# Mutating a minibinder against a bacterial DUF5615 protein

On the target, a bacterial DUF5615 domain-containing protein, the binder covers a patchwork of loops with adjoining stretches of helix and strand. The surface mixes nonpolar side chains with asparagines, acidic residues and several arginines.

Target sequence: MALLYTNENFPQPAVLELRRLGHDVLTTHGAGNSNASISDLEVVQFAHAQNRVVVTLNRRDFIKIHRSGVPHSGIVVCTVDADYIALAARVDGALADRDLSGELVRVSRGSSRPSSAPNAVGVVSSD

Starting binder, 64 residues: DEDLEEFKEDLEYAARIYFELLRKGKLTEVEYEFFSRYFRDQRRRYGDLFLERYREVLRRLRAQ

Structure prediction before any mutation:
């Protein structure tokens, strides 16, 4: 559905979910760029050369690159979210089957607490 | 700078989850790898600001 590039600290379970949703996700590890020596500018330039949208948790740093006028094929900046399915779903929604060239999109975790399972504190119905 | 405030909230969120999982003995290897990379990267990017916020989270959790 979209071509994505995630930087090194993006959570692998969210990468797997984005792939399940039909996206072609390249990670810094899969690209051979798996160490901290790669600058944010190099991340953006590498993704752009392959027409990939950058997906990152390093919001402030990538917003600065976007504002500097560096050409790119799209940048999605995310907050940390322990619910990686929800994180992937919000990224998927932000992509919206559209061309994000030159655009930066913000994705933030909702009000939910970190959990791999729903909070089950509720009223037990009598049977 | 609202982006800086969002960073501080994000760091606090991540640190609380990490230490909660660690304390409960529920930290998986996948989670450990993620938090280790995330904190290392934030320390590299933010230096003393990261350390200040990270230590503040530890202090608050110890007071619980």
């Amino acid at each position: 559905m979209a071509l994505l590039y995630t930087n090194e600290n993006f959570p692998q379970p969210a990468v797997l979910e984005l792939r399940r949703l039909g996206h072609d996700v390249l990670t810094t590890h899969g690209a051979g760029n798996s160490n901290a020596s790669i600058s944010d500018l190099e991340v953006v330039q590498f993704a752009h050369a392959q027409n990939r949208v950058v997906v990152t948790l390093n919001r402030r740093d990538f917003i600065k690159i976007h504002r500097s006028g560096v050409p790119h094929s799209g940048i999605v900046v995310c907050t940390v979210d322990a619910d990686y399915i929800a994180l992937a779903a919000r990224v998927d929604g932000a992509l919206a089957d559209r061309d994000l060239s030159g655009e930066l999109v913000r994705v933030s975790r909702g009000s939910s607490r970190p959990s791999s399972a729903p909070n089950a504190v509720g009223v037990v119905s009598s049977d | 700078d609202e982006d800086l405030e969002e960073f501080k909230e994000d760091l606090e969120y991540a640190a609380r989850i990490y230490f909660e999982l660690l304390r409960k003995g529920k930290l998986t290897e996948v989670e450990y790898e993620f938090f280790s990379r995330y904190f290392r990267d934030q320390r590299r990017r933010y230096g003393d600001l990261f350390l200040e916020r990270y230590r503040e989270v530890l202090r608050r959790l110890r007071a619980q």

All structures and outcomes here come from computational prediction, and none has been measured. Each round makes one binder mutation in the template, meaning the best design so far.

At the start, the binder's first helix runs from the target's Arg60 along its Thr79 to Ala82 segment. The second reaches from the target's Pro13 past Leu57 to Asp61.

## Round 1: D3F

What happens when Asp3, early in the binder's first helix, becomes phenylalanine?

Prediction: The mutation is computed to be unfavorable. Asp3 rests against target Arg60 and forms salt bridges with Arg67 and Arg106. The ring touches target Arg60, Ile63 and Arg67 but cannot pair charges. The binder also shifts, and its Asp10 loses contact with target Val80, so the cost may arise away from the mutation.

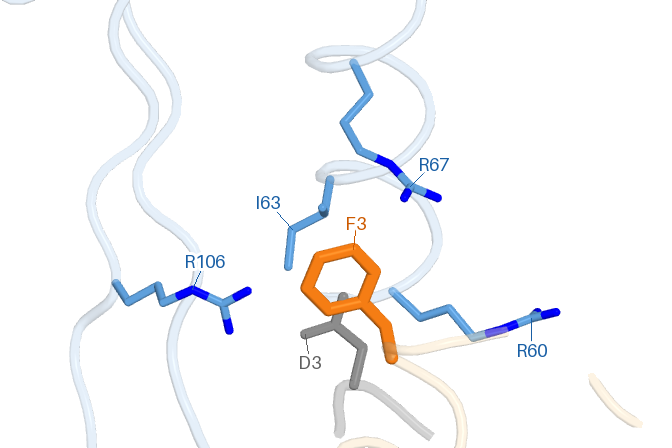
D3F beside target Arg60, Ile63, Arg67 and Arg106, with the old side chain gray, the new one orange and target residues blue. The close-ups each come from a single predicted structure, whose polar contacts are dashed; a bond that most other predictions lack is treated as absent in the text.

## Round 2: I17V

How does the first helix respond to trimming Ile17 to valine?

Prediction: The modelled interface improves, and I17V enters the template. Both side chains lie against target Ala82. Valine keeps that nonpolar contact with one carbon fewer, but the contacts do not explain the gain.

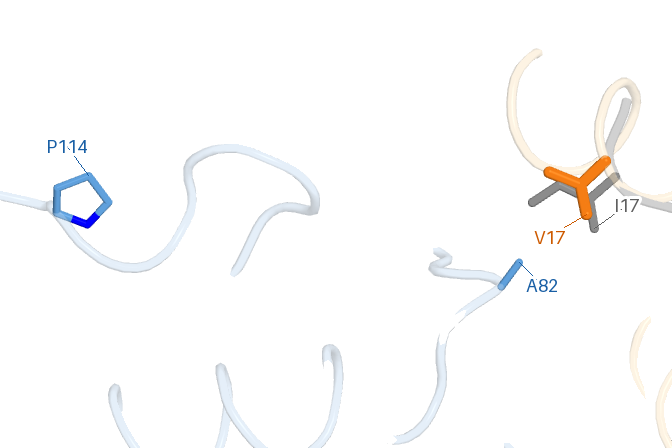
I17V with target Ala82 and Pro114.

## Round 3: D10E

Does it matter if Asp10, in the binder's first helix, is lengthened to glutamate?

Prediction: Computed binding goes down sharply. Asp10 fits against target Thr79 and Val80, hydrogen-bonds to the Val80 backbone and forms a salt bridge with Arg109. With glutamate, the binder cannot be placed reliably. Since the charge is unchanged, the extra methylene probably upsets a close geometric fit.

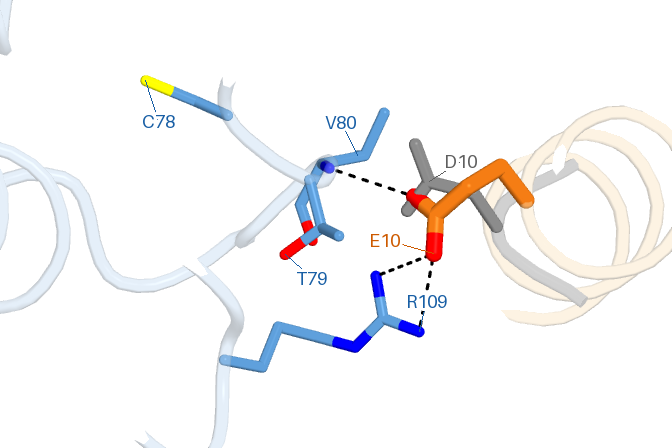
D10E with target Thr79, Val80 and Arg109.

## Round 4: F34Y

What does adding a hydroxyl to Phe34, in the binder's second helix, do?

Prediction: Tyrosine is disfavored by the calculation. Phe34 nestles among target Pro11, Leu57 and Val80. Tyrosine gains a hydrogen bond to the backbone of target Asp81 but loses Leu57, suggesting that the bond does not repay the disturbed nonpolar packing.

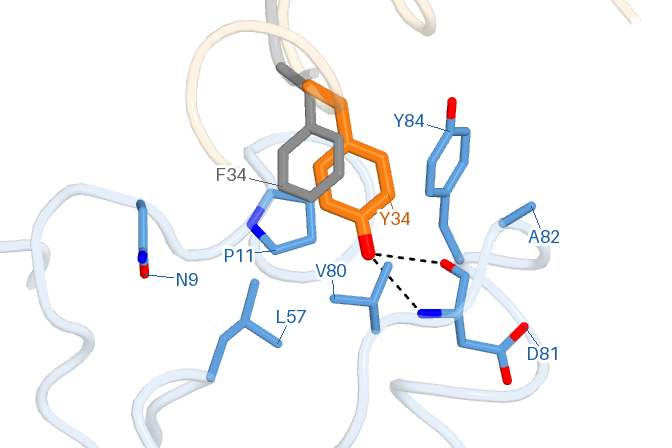
F34Y with target Pro11, Leu57, Val80 and Asp81.

## Round 5: A14L

What if Ala14, in the binder's first helix, grows into leucine?

Prediction: The modelled interface deteriorates badly. Both residues contact target Val80, but with leucine the binder moves, bringing its Tyr13 against target Ala82. The larger side chain may not fit without displacing the helix.

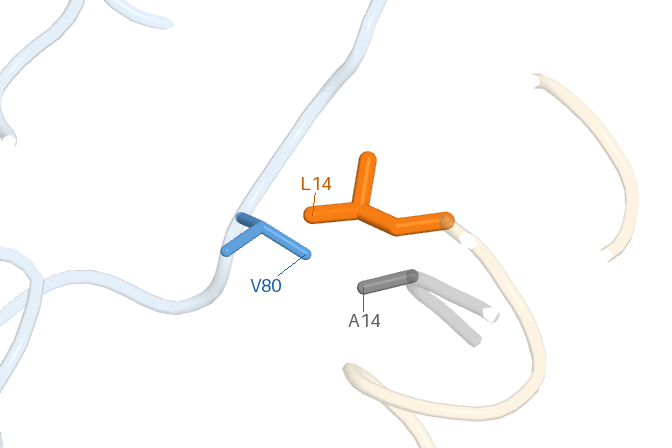
A14L with target Val80.

## Round 6: A14R

How does arginine fare in place of the same alanine?

Prediction: It is predicted to be strongly deleterious. Alanine's compact contact with target Val80 gives way to a complex with no dependable arrangement. Together with leucine, this suggests that room is tight, whether the side chain is oily or charged.

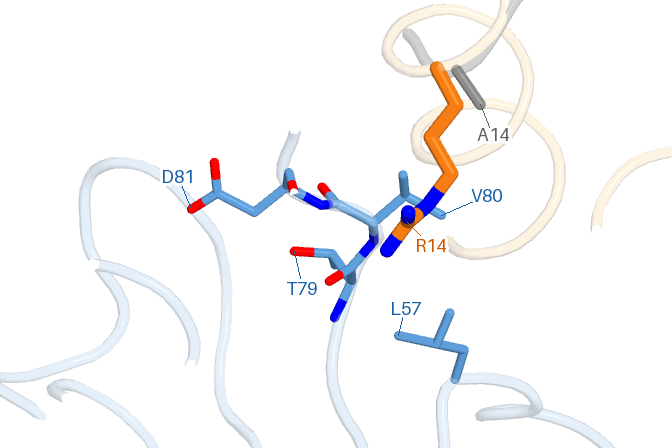
A14R laid onto the template's pose, with target Leu57, Thr79, Val80 and Asp81.

## Round 7: R45A

What follows from cutting Arg45, in the binder's second helix, back to alanine?

Prediction: Computed binding stays about level, and the template keeps arginine. Salt bridges to target Asp40 and Asp61 disappear, while Ala45 touches target Arg60 and makes a backbone hydrogen bond with it. The binder shifts, losing salt bridges from its Asp1 and Glu6, but its Arg44 now pairs with target Asp61, which may compensate.

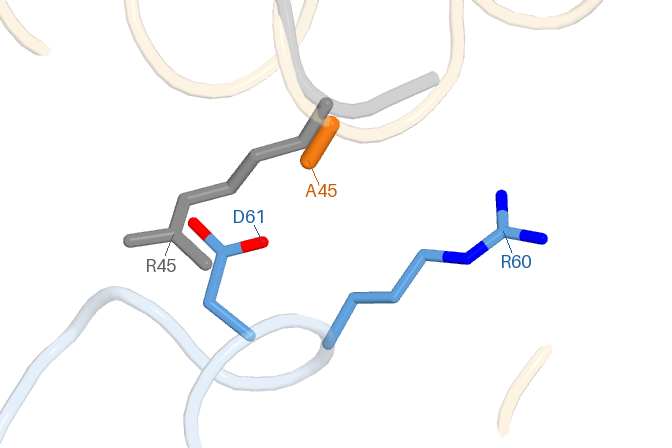
R45A with target Arg60 and Asp61, the old binder laid onto the new pose.

## Round 8: F34M

What is the effect of exchanging the binder's Phe34 for methionine?

Prediction: The calculation strongly disfavors it. The ring's contacts with target Pro11, Leu57 and Val80 have no clear replacement, because the binder's placement becomes uncertain. Methionine is nonpolar but flexible, so this site seems to want a flat, rigid shape as well as hydrophobicity.

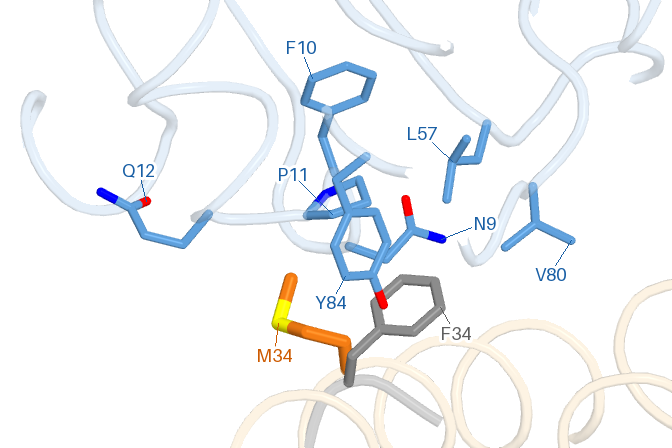
F34M with target Phe10, Pro11, Leu57 and Val80.

## Round 9: F35Y

What happens when the neighboring Phe35 becomes tyrosine?

Prediction: Computed binding goes up, and F35Y joins I17V in the template. Phe35 has no consistent target contact, whereas tyrosine grazes target Val80 and Ala82. Meanwhile, binder Gln42 loses a hydrogen bond to target Asn58. The hydroxyl may suit the interface's edge, but such light contact leaves the cause unclear.

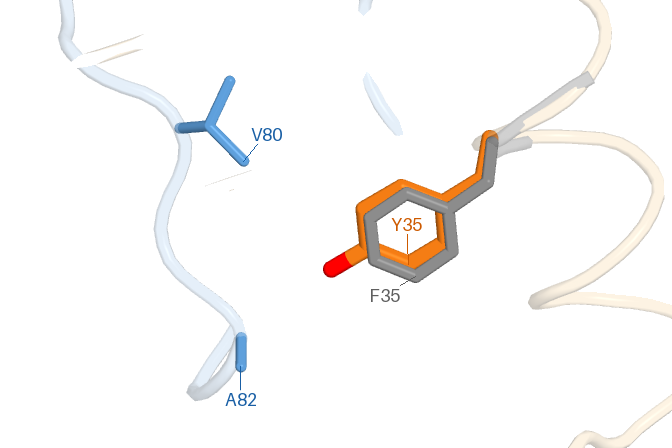
F35Y with target Val80 and Ala82.

## Round 10: R45K

How does lysine compare with arginine at binder position 45?

Prediction: The swap is computed to be highly unfavorable. Lysine keeps the salt bridges to target Asp40 and Asp61, yet the binder shifts, and its Asp1, Val30 and Tyr38 lose contacts with target Arg60, Pro13 and Leu57, respectively. Since alanine is tolerated in round 7, this particular rearrangement is a likelier cause than a strict need for arginine.

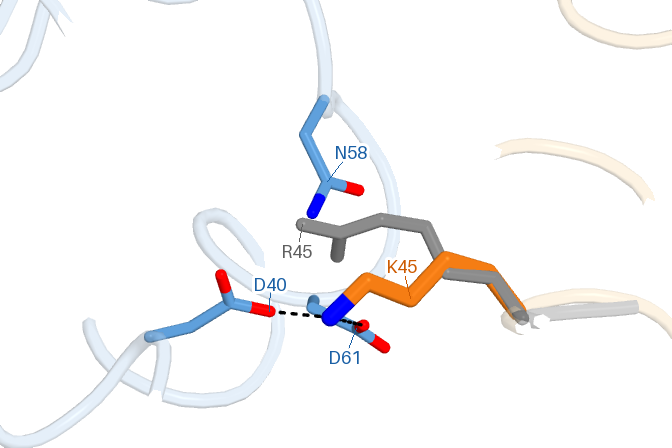
R45K with target Asp40, Asn58 and Asp61, the old binder laid onto the new pose.

## Round 11: D3F

What does phenylalanine at position 3 do in a template carrying I17V and F35Y?

Prediction: This time it is predicted to be neutral, and it is not kept. Salt bridges to target Arg67 and Arg106 again give way to contact with Ile63, while binder Glu2 picks up Arg67. Unlike in round 1, the binder stays put and its Asp10 holds on to target Val80, which may explain the milder result.

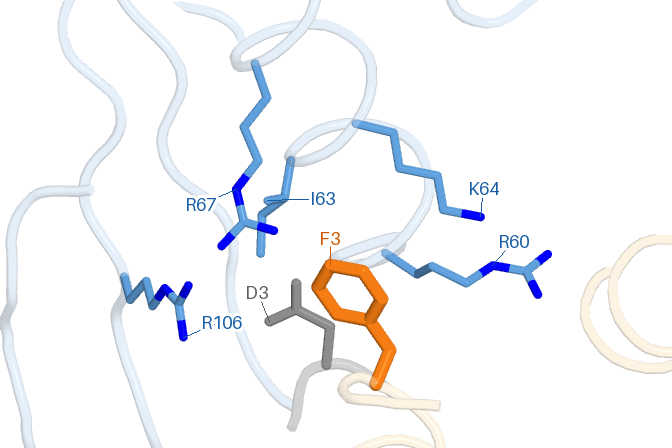
D3F with target Arg60, Ile63, Lys64, Arg67 and Arg106.

## Round 12: D3T

And what if the binder's Asp3 becomes a small, uncharged threonine?

Prediction: The modelled interface is about as good as before, so the template stands. Threonine still touches target Arg60 but forms neither salt bridge, while binder Gln42 and Arg45 gain hydrogen bonds. Those charge pairs appear dispensable, perhaps because other contacts offset them.

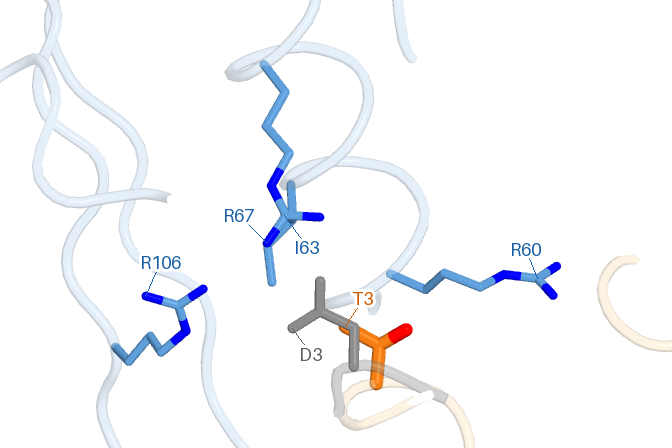
D3T with target Arg60, Ile63, Arg67 and Arg106.

## Round 13: D1Y

What comes of replacing Asp1, in the binder's N-terminal loop, with tyrosine?

Prediction: Computed binding goes down. The salt bridge to target Arg60 vanishes, tyrosine finds no lasting partner, and binder Tyr38 parts from target Leu57. Both losses also occur in neutral rounds 11 and 12, so they do not fully explain the decline.

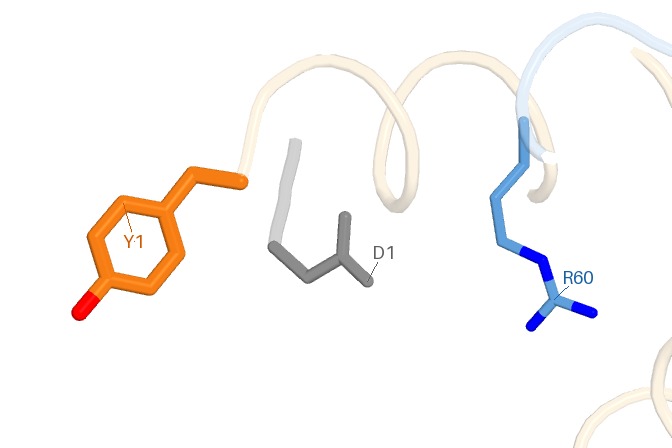
D1Y with target Arg60.

## Round 14: D10S

How does a shorter, uncharged serine do in place of the binder's Asp10?

Prediction: The modelled interface deteriorates markedly. Serine only brushes target Thr79, Val80 and Arg109, making neither the backbone hydrogen bond nor the salt bridge. Binder Glu9 pairs with Arg109 instead, while binder Asp1 and Glu6 lose salt bridges. Alongside D10E, this suggests that the site needs both aspartate's length and its charge.

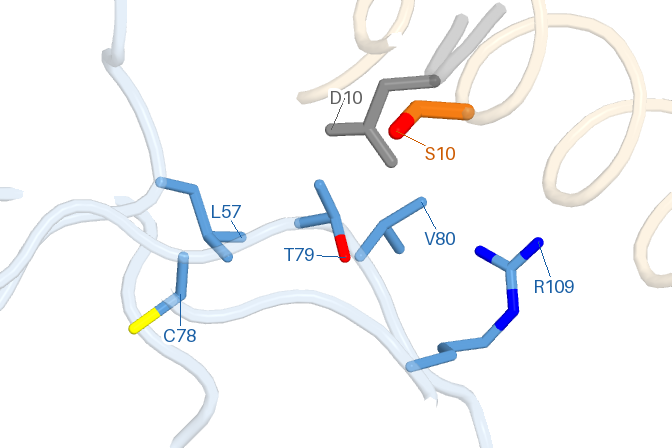
D10S with target Thr79, Val80 and Arg109.

## Round 15: D41E

What changes when Asp41, in the binder's second helix, extends to glutamate?

Prediction: The mutation is predicted to be deleterious. Aspartate hydrogen-bonds to target Asn9. Glutamate merely leans on it and brings its negative charge near target Glu8, plausibly trading a bond for repulsion. Binder Tyr38 also loses contact with target Leu57.

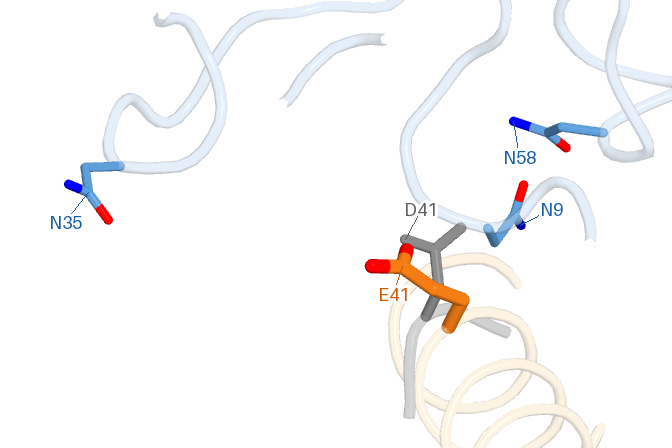
D41E with target Asn9, Asn35 and Asn58.

## Round 16: E31D

What changes when Glu31, in the same helix, shortens to aspartate?

Prediction: The mutation is computed to be favorable and is kept. Glutamate has no stable partner on the target, whereas aspartate hydrogen-bonds to target Tyr84. Binder Phe34 also gains contact with Tyr84, Asp41 settles against target Asn9, and Gln42 regains its bond to target Asn58. The shorter, less flexible side chain may hold its carboxylate in a better position.

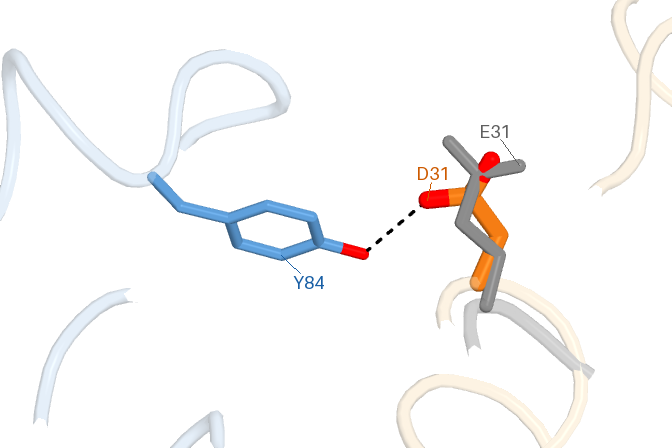
E31D with target Tyr84.

## I17V, F35Y and E31D together

The best design carries these three mutations, and its predicted interface is confident and far better than the starting one.

Final sequence: DEDLEEFKEDLEYAARVYFELLRKGKLTEVDYEFYSRYFRDQRRRYGDLFLERYREVLRRLRAQ

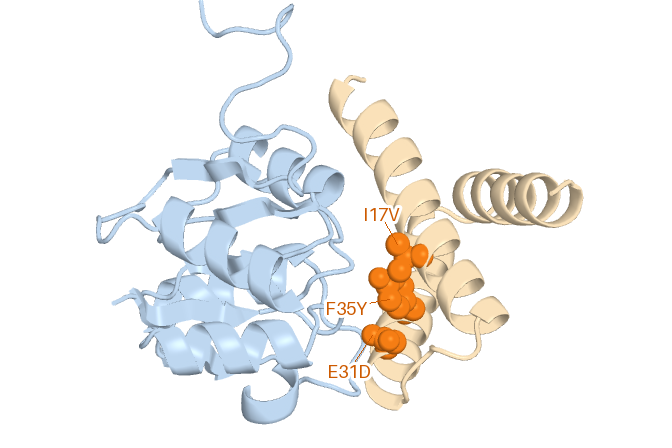
The whole final complex, with the target pale blue, the binder pale orange and the I17V, F35Y and E31D side chains as orange spheres.

## What this target wants from a binder

The predictions favor a close fit around target Val80. On the binder, that means aspartate at position 10 to reach the Val80 backbone and Arg109, a small alanine at 14, and phenylalanine at 34 against the nonpolar patch of Pro11, Leu57 and Val80. Binder Tyr13 and Tyr38 also contact Val80, though neither is varied here.

Around this core, the calculation prefers valine at 17, tyrosine at 35, and aspartate over glutamate at 31 and 41, where the short acids hydrogen-bond to target Tyr84 and Asn9. Position 3 is more forgiving, accepting threonine or phenylalanine in the later template. Arginine at 45 pairs with target Asp40 and Asp61, although alanine does about as well where tried.

The predictions argue against bulk at 14, a longer or uncharged residue at 10, tyrosine or methionine at 34, tyrosine at 1, lysine at 45, and a longer acid at 41 near target Glu8. On this surface, keeping a side chain's charge or hydrophobicity is often not enough, because the modelled fit also depends on its length and shape.